Scientist: The target is shikimate kinase from Pseudomonadota, an enzyme on the route that makes aromatic amino acids in bacteria. The binder is a 63-residue minibinder. Here are the two starting sequences.
Target: MHQNIFLVGLMGAGKTTVGRALAKRLGMRFVDSDQEIEARTGASIPLIFEIEGEASFRRREAEVIRDLTAEEGIVLATGGGAILSPDSRNYLKTRGIVIYLRASINSILHRTGNDRNRPLLQTEDPRKKLEELAKQREPLYSEVASIIIDTGRPNVHSVLQVILSQLEANRGKGAAGKHKPHPPKKNISQETA
Starting binder: GHVASVEFKDLRALRESGLLETAIEAFRQLARDEAGPDIRLEIIMNDTPRENILRLRAERVPQ
Where on the target does the binder sit?

Colleague: On an edge strand, I147 to T151, and the neighbouring helix, roughly S158 to A169. The binder's first strand, A4 to F8, runs along that target strand, with S5, E7 and K9 forming backbone-to-backbone H-bonds to D150, I148 and S146. Its two helices lie against the target's helix, mostly through small and greasy side chains. Keep in mind that everything here, structures and binding outcomes alike, is computed by a model; none of it has been measured.

Scientist: So each round makes replacements in the best design so far, the parent. The first is S5->N + K9->L + D33->L: strand, the loop after it, and the second helix. How does it do?

Colleague: It ranks far worse, by the model, so the parent stays. In the parent, K9's side chain H-bonds to the backbone of the target's S142 and A145, while D33 H-bonds to S158 and touches N155. With the three replacements, the model can't place the binder with confidence, so there are no new contacts to compare. One inference is that leucine, having no polar group, can't replace the side-chain H-bonds at 9 and 33.

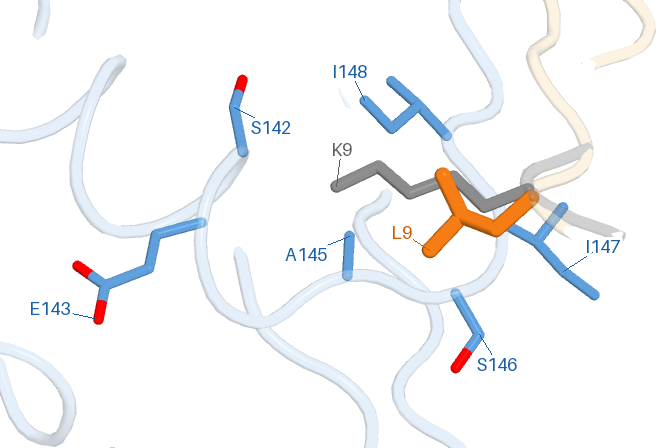
K9->L near the target's S142, E143, A145, S146, I147 and I148 (blue), with the old side chain in gray, the new one in orange, and the variant laid onto the earlier design's pose. Each close-up shows one of several predicted models, with close polar atoms joined by dashes; the text goes by what most predictions agree on, which may be fewer bonds.

Scientist: Next is E7->Y + K9->R + D33->L. Arginine at least keeps the positive charge at 9.

Colleague: Far less likely to bind than the parent, by the model. Y7 keeps the backbone H-bond to the target's I148 and still rests against it. R9 keeps its H-bonds to the backbone of S142 and A145 but no longer packs on A145. L33 still touches N155 but loses the H-bond to S158, and F8, though unchanged, loses V162. The lost polar contact at 33 may matter, but three replacements came together and none can be singled out.

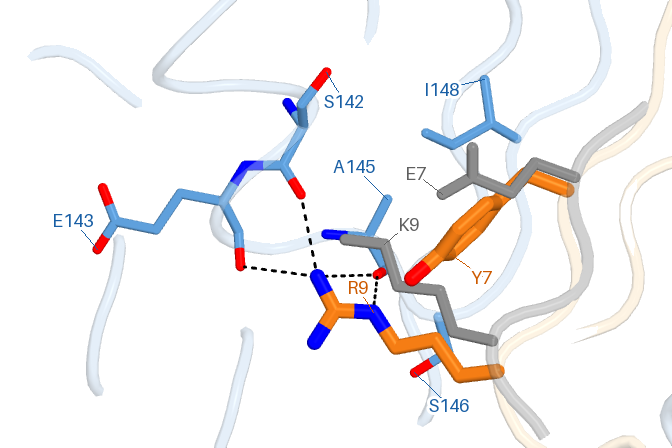
K9->R and E7->Y beside the target's S142, E143, A145, S146 and I148.

Scientist: Then E7->T + M45->E + N46->D. The last two are on the binder's second strand.

Colleague: This one ranks better, by the model, and all three replacements carry forward into a new parent. The contacts say little about why. T7 does what E7 did, with a backbone H-bond to the target's I148 and packing against it. Positions 45 and 46 have no steady target contact before or after. Perhaps acidic side chains simply suit an exposed strand better than a greasy methionine, but that is a guess.

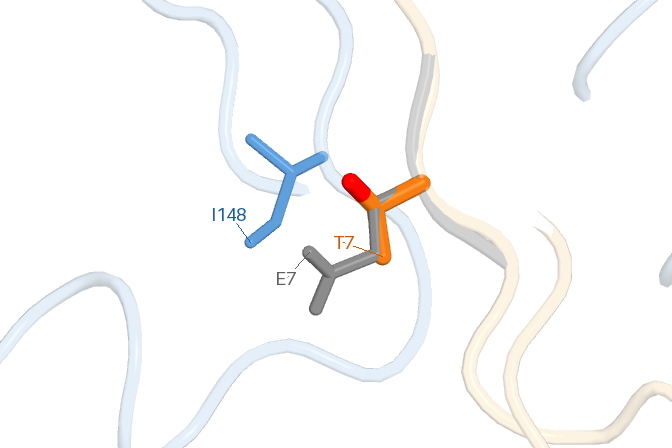
E7->T at the target's I148, with the old binder laid onto the new pose.

Scientist: On that parent, E16->R + R32->Q, one in each helix.

Colleague: By the model, far less likely to bind. E16 has no steady contact in the parent, and R32 only grazes the target's A193. The changed binder gets no confident placement. Turning an acidic residue basic in the neighbourhood of the target's K173 and K178 could bring repulsion, though R32->Q came along too.

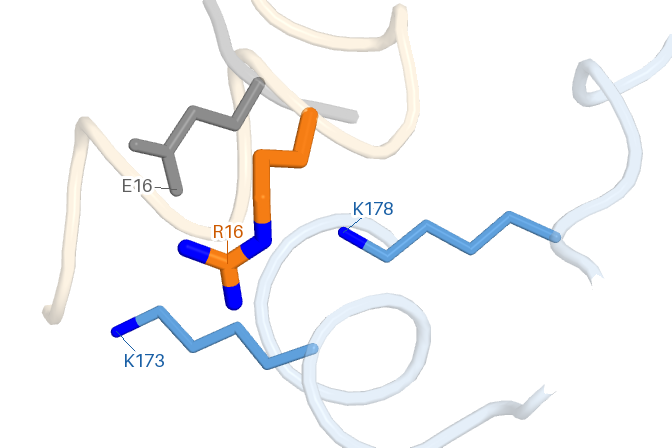
E16->R near the target's K173 and K178, with the variant laid onto the earlier design's pose.

Scientist: What about F8->M + L19->Q? That is the end of the first strand and the start of the second helix.

Colleague: It ranks far worse in the predictions. F8 packs on the target's I147, V162 and Q166; M8 only brushes S146 and Q166. L19 rests on E168 and A169, and Q19 keeps just E168. The likely reason is that methionine's slim, flexible chain doesn't fill the space of a flat aromatic ring, though the loss at 19 may add to it.

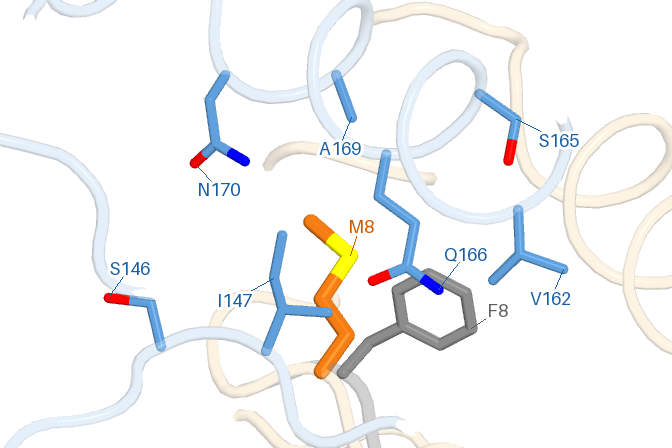
F8->M among the target's S146, I147, V162, S165, Q166, A169 and N170.

Scientist: A13->M + E25->R comes next, again one per helix.

Colleague: Worse than the parent, by the model, though not by the widest margin. A13 lightly touches the target's Q166, A169 and N170, whereas M13 packs more fully on A169, N170 and K173. R25 has no steady contact, and neither did E25. So more contact at 13 doesn't bring a better rank here. The larger side chain may crowd a spot where alanine lets the helix sit close.

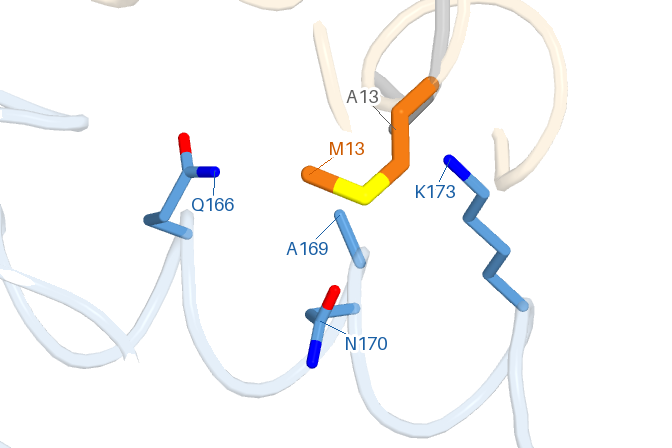
A13->M near the target's Q166, A169, N170 and K173.

Scientist: Now two conservative ones: L14->I in the first helix + D33->E in the second.

Colleague: Small as they look, the model ranks the pair far worse. I14 keeps the target's Q166 but loses A169, which L14 also covers. E33 keeps the H-bond to S158 and even adds one to N155. A plausible reading is that shape matters at 14, since isoleucine branches closer to the backbone than leucine. The longer acid at 33 may also be unwelcome, and the round can't separate them.

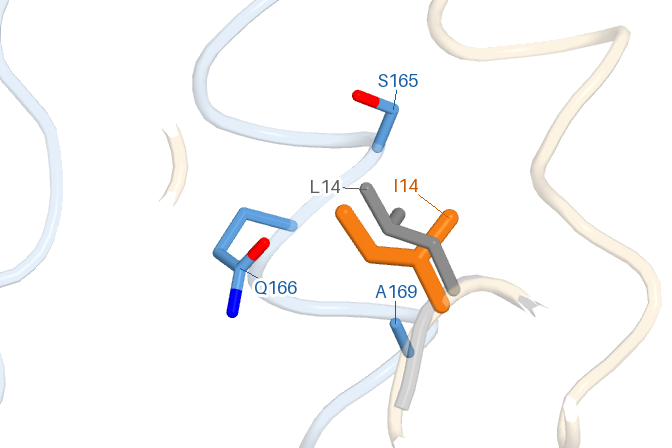
L14->I against the target's S165, Q166 and A169.

Scientist: A13->R + A26->F puts two large side chains where the helices carry alanines.

Colleague: The design becomes far less likely to bind, by the model. A13 has only its light touch on the target's helix, and A26 packs on Q161 and V162. After the replacements there is no pose the model trusts. Size is the natural suspect, because both alanines sit close to the target and both newcomers are much bulkier.

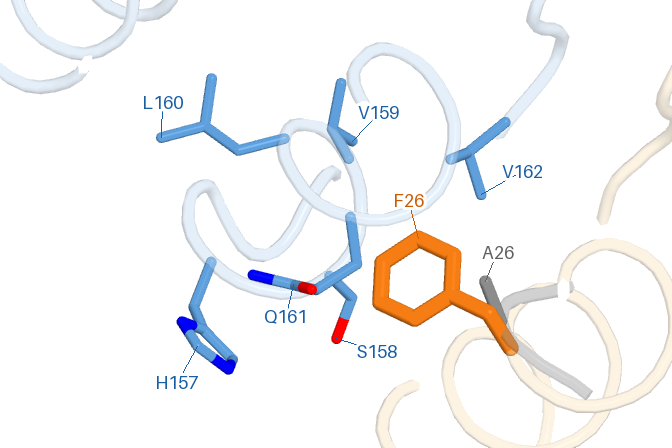
A26->F near the target's H157, S158, V159, L160, Q161 and V162, with the variant laid onto the earlier design's pose.

Scientist: Back to the strand with F8->L, plus E25->H.

Colleague: Far worse again in the model's ranking, and the parent stands. The packing of F8 on the target's I147, V162 and Q166 has no reliable counterpart, since the pose is uncertain. Position 25 has no steady contact in the parent. As with methionine, leucine is greasy but lacks the aromatic ring, which may be what this spot needs.

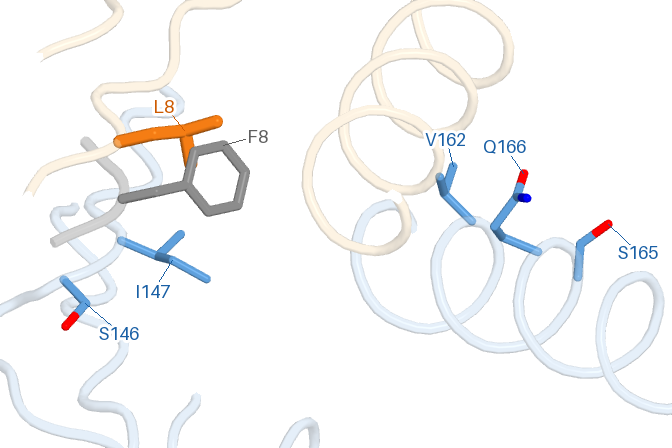
F8->L near the target's S146, I147, V162, S165 and Q166.

Scientist: A4->N + D10->L, at the start of the first strand and in the loop that follows it?

Colleague: The model puts this far below the parent. A4 packs on the target's T151, and D10 forms a salt bridge with K173. Neither contact can be traced afterwards, as the binder isn't placed with confidence. Leucine carries no charge, so it can't pair with K173, which probably hurts; the share owed to A4->N is unknown.

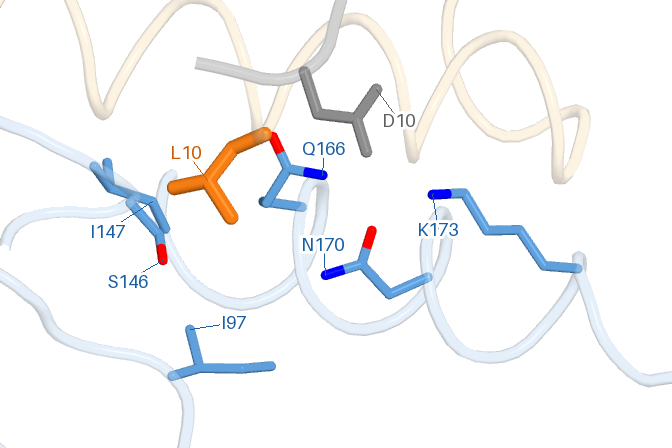
D10->L near the target's I97, S146, I147, Q166, N170 and K173, with the variant laid onto the earlier design's pose.

Scientist: Three in the second helix, then: A23->Y + F27->I + L30->N.

Colleague: Much less likely to bind, by the model, and the binder settles in a different pose. In the parent, A23 grazes the target's S165, F27 grazes V162, and L30 packs on S158, V159 and V162. Now Y23 packs on A43, L47, I51 and E52, with an H-bond to E52, while I27 and N30 merely brush I51. Polar asparagine is probably a poor stand-in for leucine on a greasy patch, though all three changes could help move the binder.

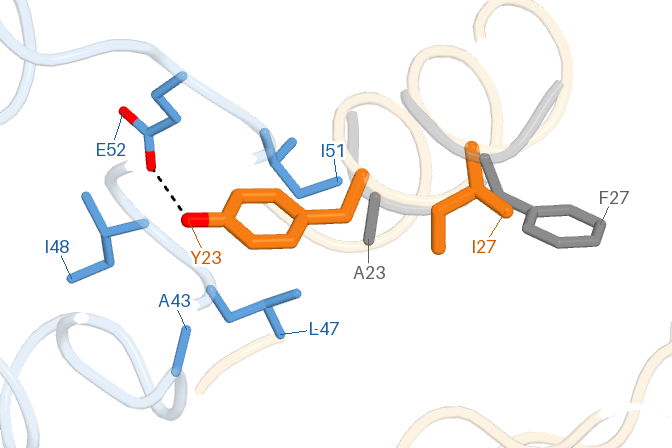
A23->Y and F27->I near the target's A43, L47, I48, I51 and E52, with the old binder laid onto the new pose.

Scientist: K9->T + F27->L returns to the loop.

Colleague: That also ranks far worse, by the model. T9 keeps the backbone H-bond to the target's S146, but its side chain now H-bonds to the backbone of S146 instead of S142 and A145. L27 grazes V162 just as F27 did. The pose shifts: A4 loses T151, V6 loses I149, and L30 trades V159 for T151. Threonine may be too short to reach where lysine does.

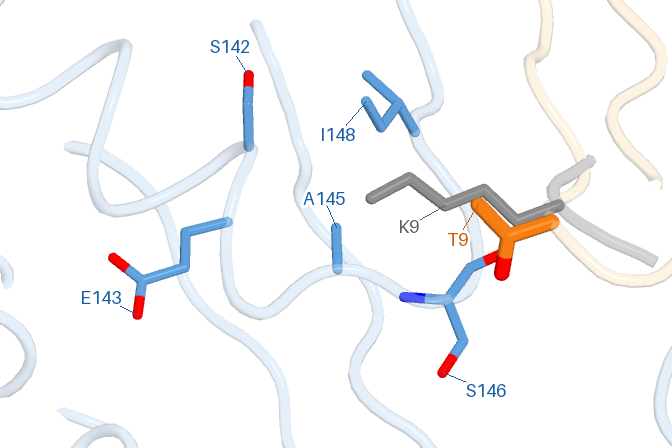
K9->T near the target's S142, E143, A145, S146 and I148.

Scientist: And Q29->E + D33->H, both in the second helix?

Colleague: Far less likely to bind, the model says. Q29 only brushes the target's S158, and D33 H-bonds to it. With the replacements, no placement is confident. Histidine is bulkier than aspartate and lacks its firm negative charge, which may explain some of this. Leucine, glutamate and histidine have now all ranked far worse at 33, though never alone.

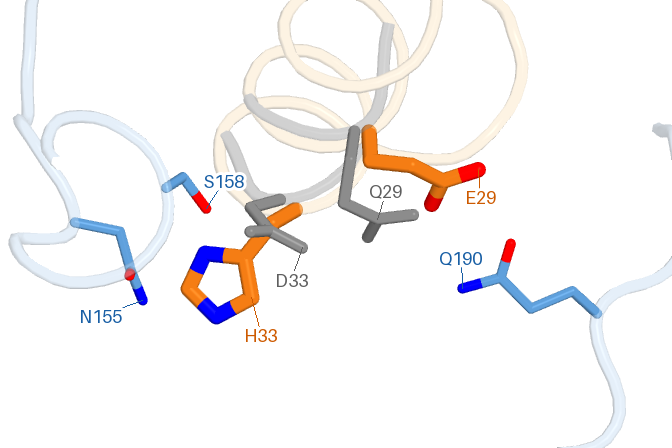
D33->H and Q29->E near the target's N155, S158 and Q190, with the variant laid onto the earlier design's pose.

Scientist: D47->N + E51->T sits in the loop after the second strand.

Colleague: The model ranks it better, and both replacements join the parent. D47 had no steady contact; N47 forms a backbone-to-backbone H-bond with the target's K185. I39, L41 and I43 gain the same kind of bond to A193, E191 and S189, so the second strand now pairs with the target's tail. T51 touches nothing steadily, as E51 did before it. The added pairing probably accounts for the gain, but which replacement brings it about isn't isolated.

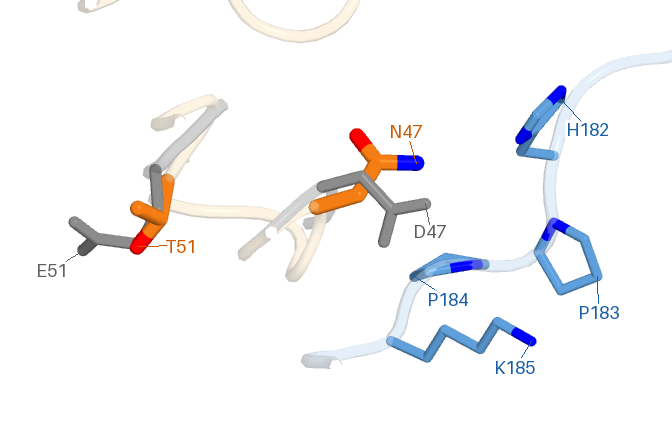
D47->N and E51->T near the target's H182, P183, P184 and K185, with the old binder laid onto the new pose.

Scientist: With N47 in the parent, the next round is R15->V + N47->E.

Colleague: Far worse, by the model's ranking. R15 packs on the target's H182, and V15 has no steady contact. E47 loses the backbone H-bond to K185. Elsewhere, V6 comes away from I149 and V162, and the salt bridge between the binder's R28 and the target's E191 disappears. Valine is probably too short to reach H182, but the losses are too widespread to pin on one replacement.

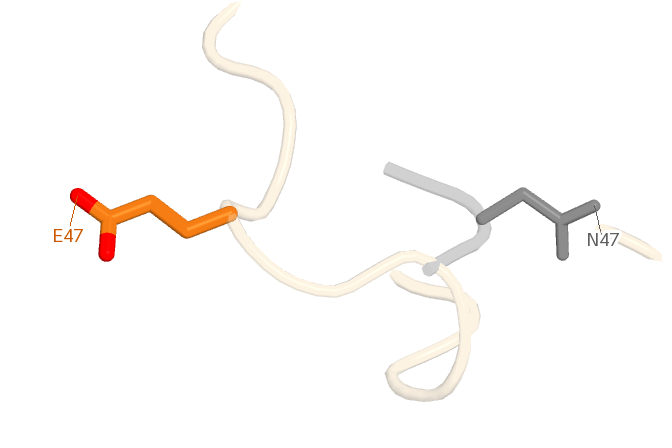
N47->E with the old binder laid onto the new pose; no target residue is close enough to be drawn.

Scientist: F8->Y + A26->Q revisits two earlier positions.

Colleague: No real difference: the model ranks it level with the parent, which stays as it is. Y8 keeps the target's I147, V162 and Q166, and its side chain adds an H-bond to the backbone of V162. Q26 still packs on Q161 and V162, and N47 gains an H-bond to the backbone of P183. Tyrosine keeps the aromatic ring that methionine and leucine lack, which may be why it holds level.

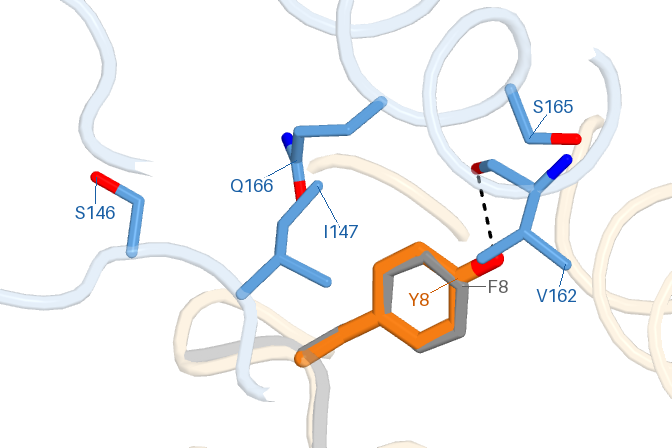
F8->Y near the target's S146, I147, V162, S165 and Q166.

Scientist: And E42->K + E45->L, on the second strand?

Colleague: Far less likely to bind than the parent, by the model. E42 packs on the target's Q190, and E45 has a backbone H-bond with N187; both contacts go. So do V6's packing on I149 and V162 and the salt bridge from R28 to E191. Losing two acidic side chains beside a tail that carries K185 and K186 probably doesn't help.

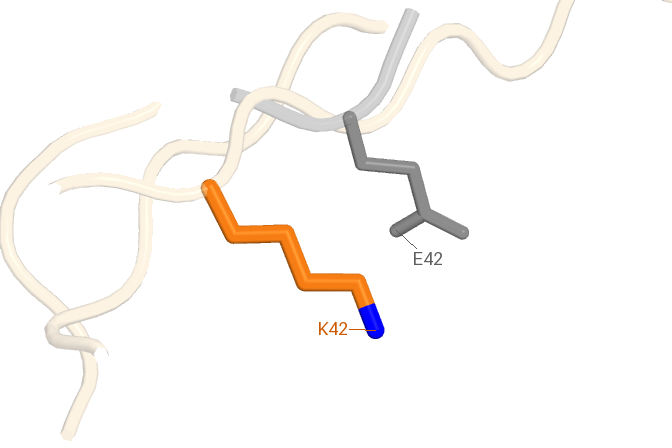
E42->K with the old binder laid onto the new pose; no target residue is close enough to be drawn.

Scientist: Which design is the overall best, then?

Colleague: The parent from the D47->N + E51->T round. It carries E7->T + M45->E + N46->D + D47->N + E51->T, and the model ranks it far better than the start.
Final binder: GHVASVTFKDLRALRESGLLETAIEAFRQLARDEAGPDIRLEIIEDNTPRTNILRLRAERVPQ

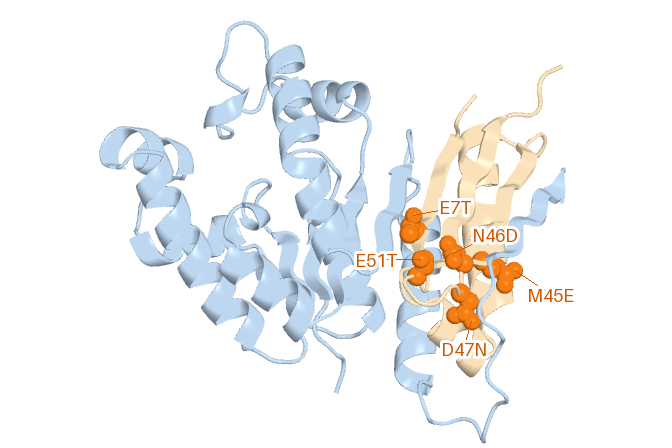
The whole final complex, with the target in pale blue, the binder in pale orange, and the side chains that differ from the start as orange spheres.

Scientist: What does this target want from a binder?

Colleague: First, the predictions favor a strand that pairs with the target's I148 and D150 through its backbone. Position 7 faces little demand beyond that, and threonine serves well. Position 8 wants an aromatic ring over I147, V162 and Q166: phenylalanine and tyrosine rank alike, while methionine and leucine sit in rounds that rank far worse.

Just after the strand, keep lysine at 9 for the backbone of S142 and A145, and an acid at 10 for K173. Arginine, threonine and leucine at 9 all came in poor rounds, though always with companions.

On the helices, keep 13 small and 14, 19 and 30 as leucine against the target's helix. Position 26 tolerates glutamine, but phenylalanine there came in a poor round. Aspartate at 33 is best left alone, since even glutamate, which keeps the H-bond to S158, came in a round that ranked far worse.

Finally, give the target's tail, K185 to A193, a second strand to pair with. Asparagine at 47 goes with that pairing, acids at 42 and 45 look safer than lysine and leucine, and R15 and R28 reach H182 and E191. Avoid greasy side chains where an H-bond or salt bridge is being made, and bulk where a helix sits close. Most replacements were tested in company, so these are leanings of the model, not settled rules.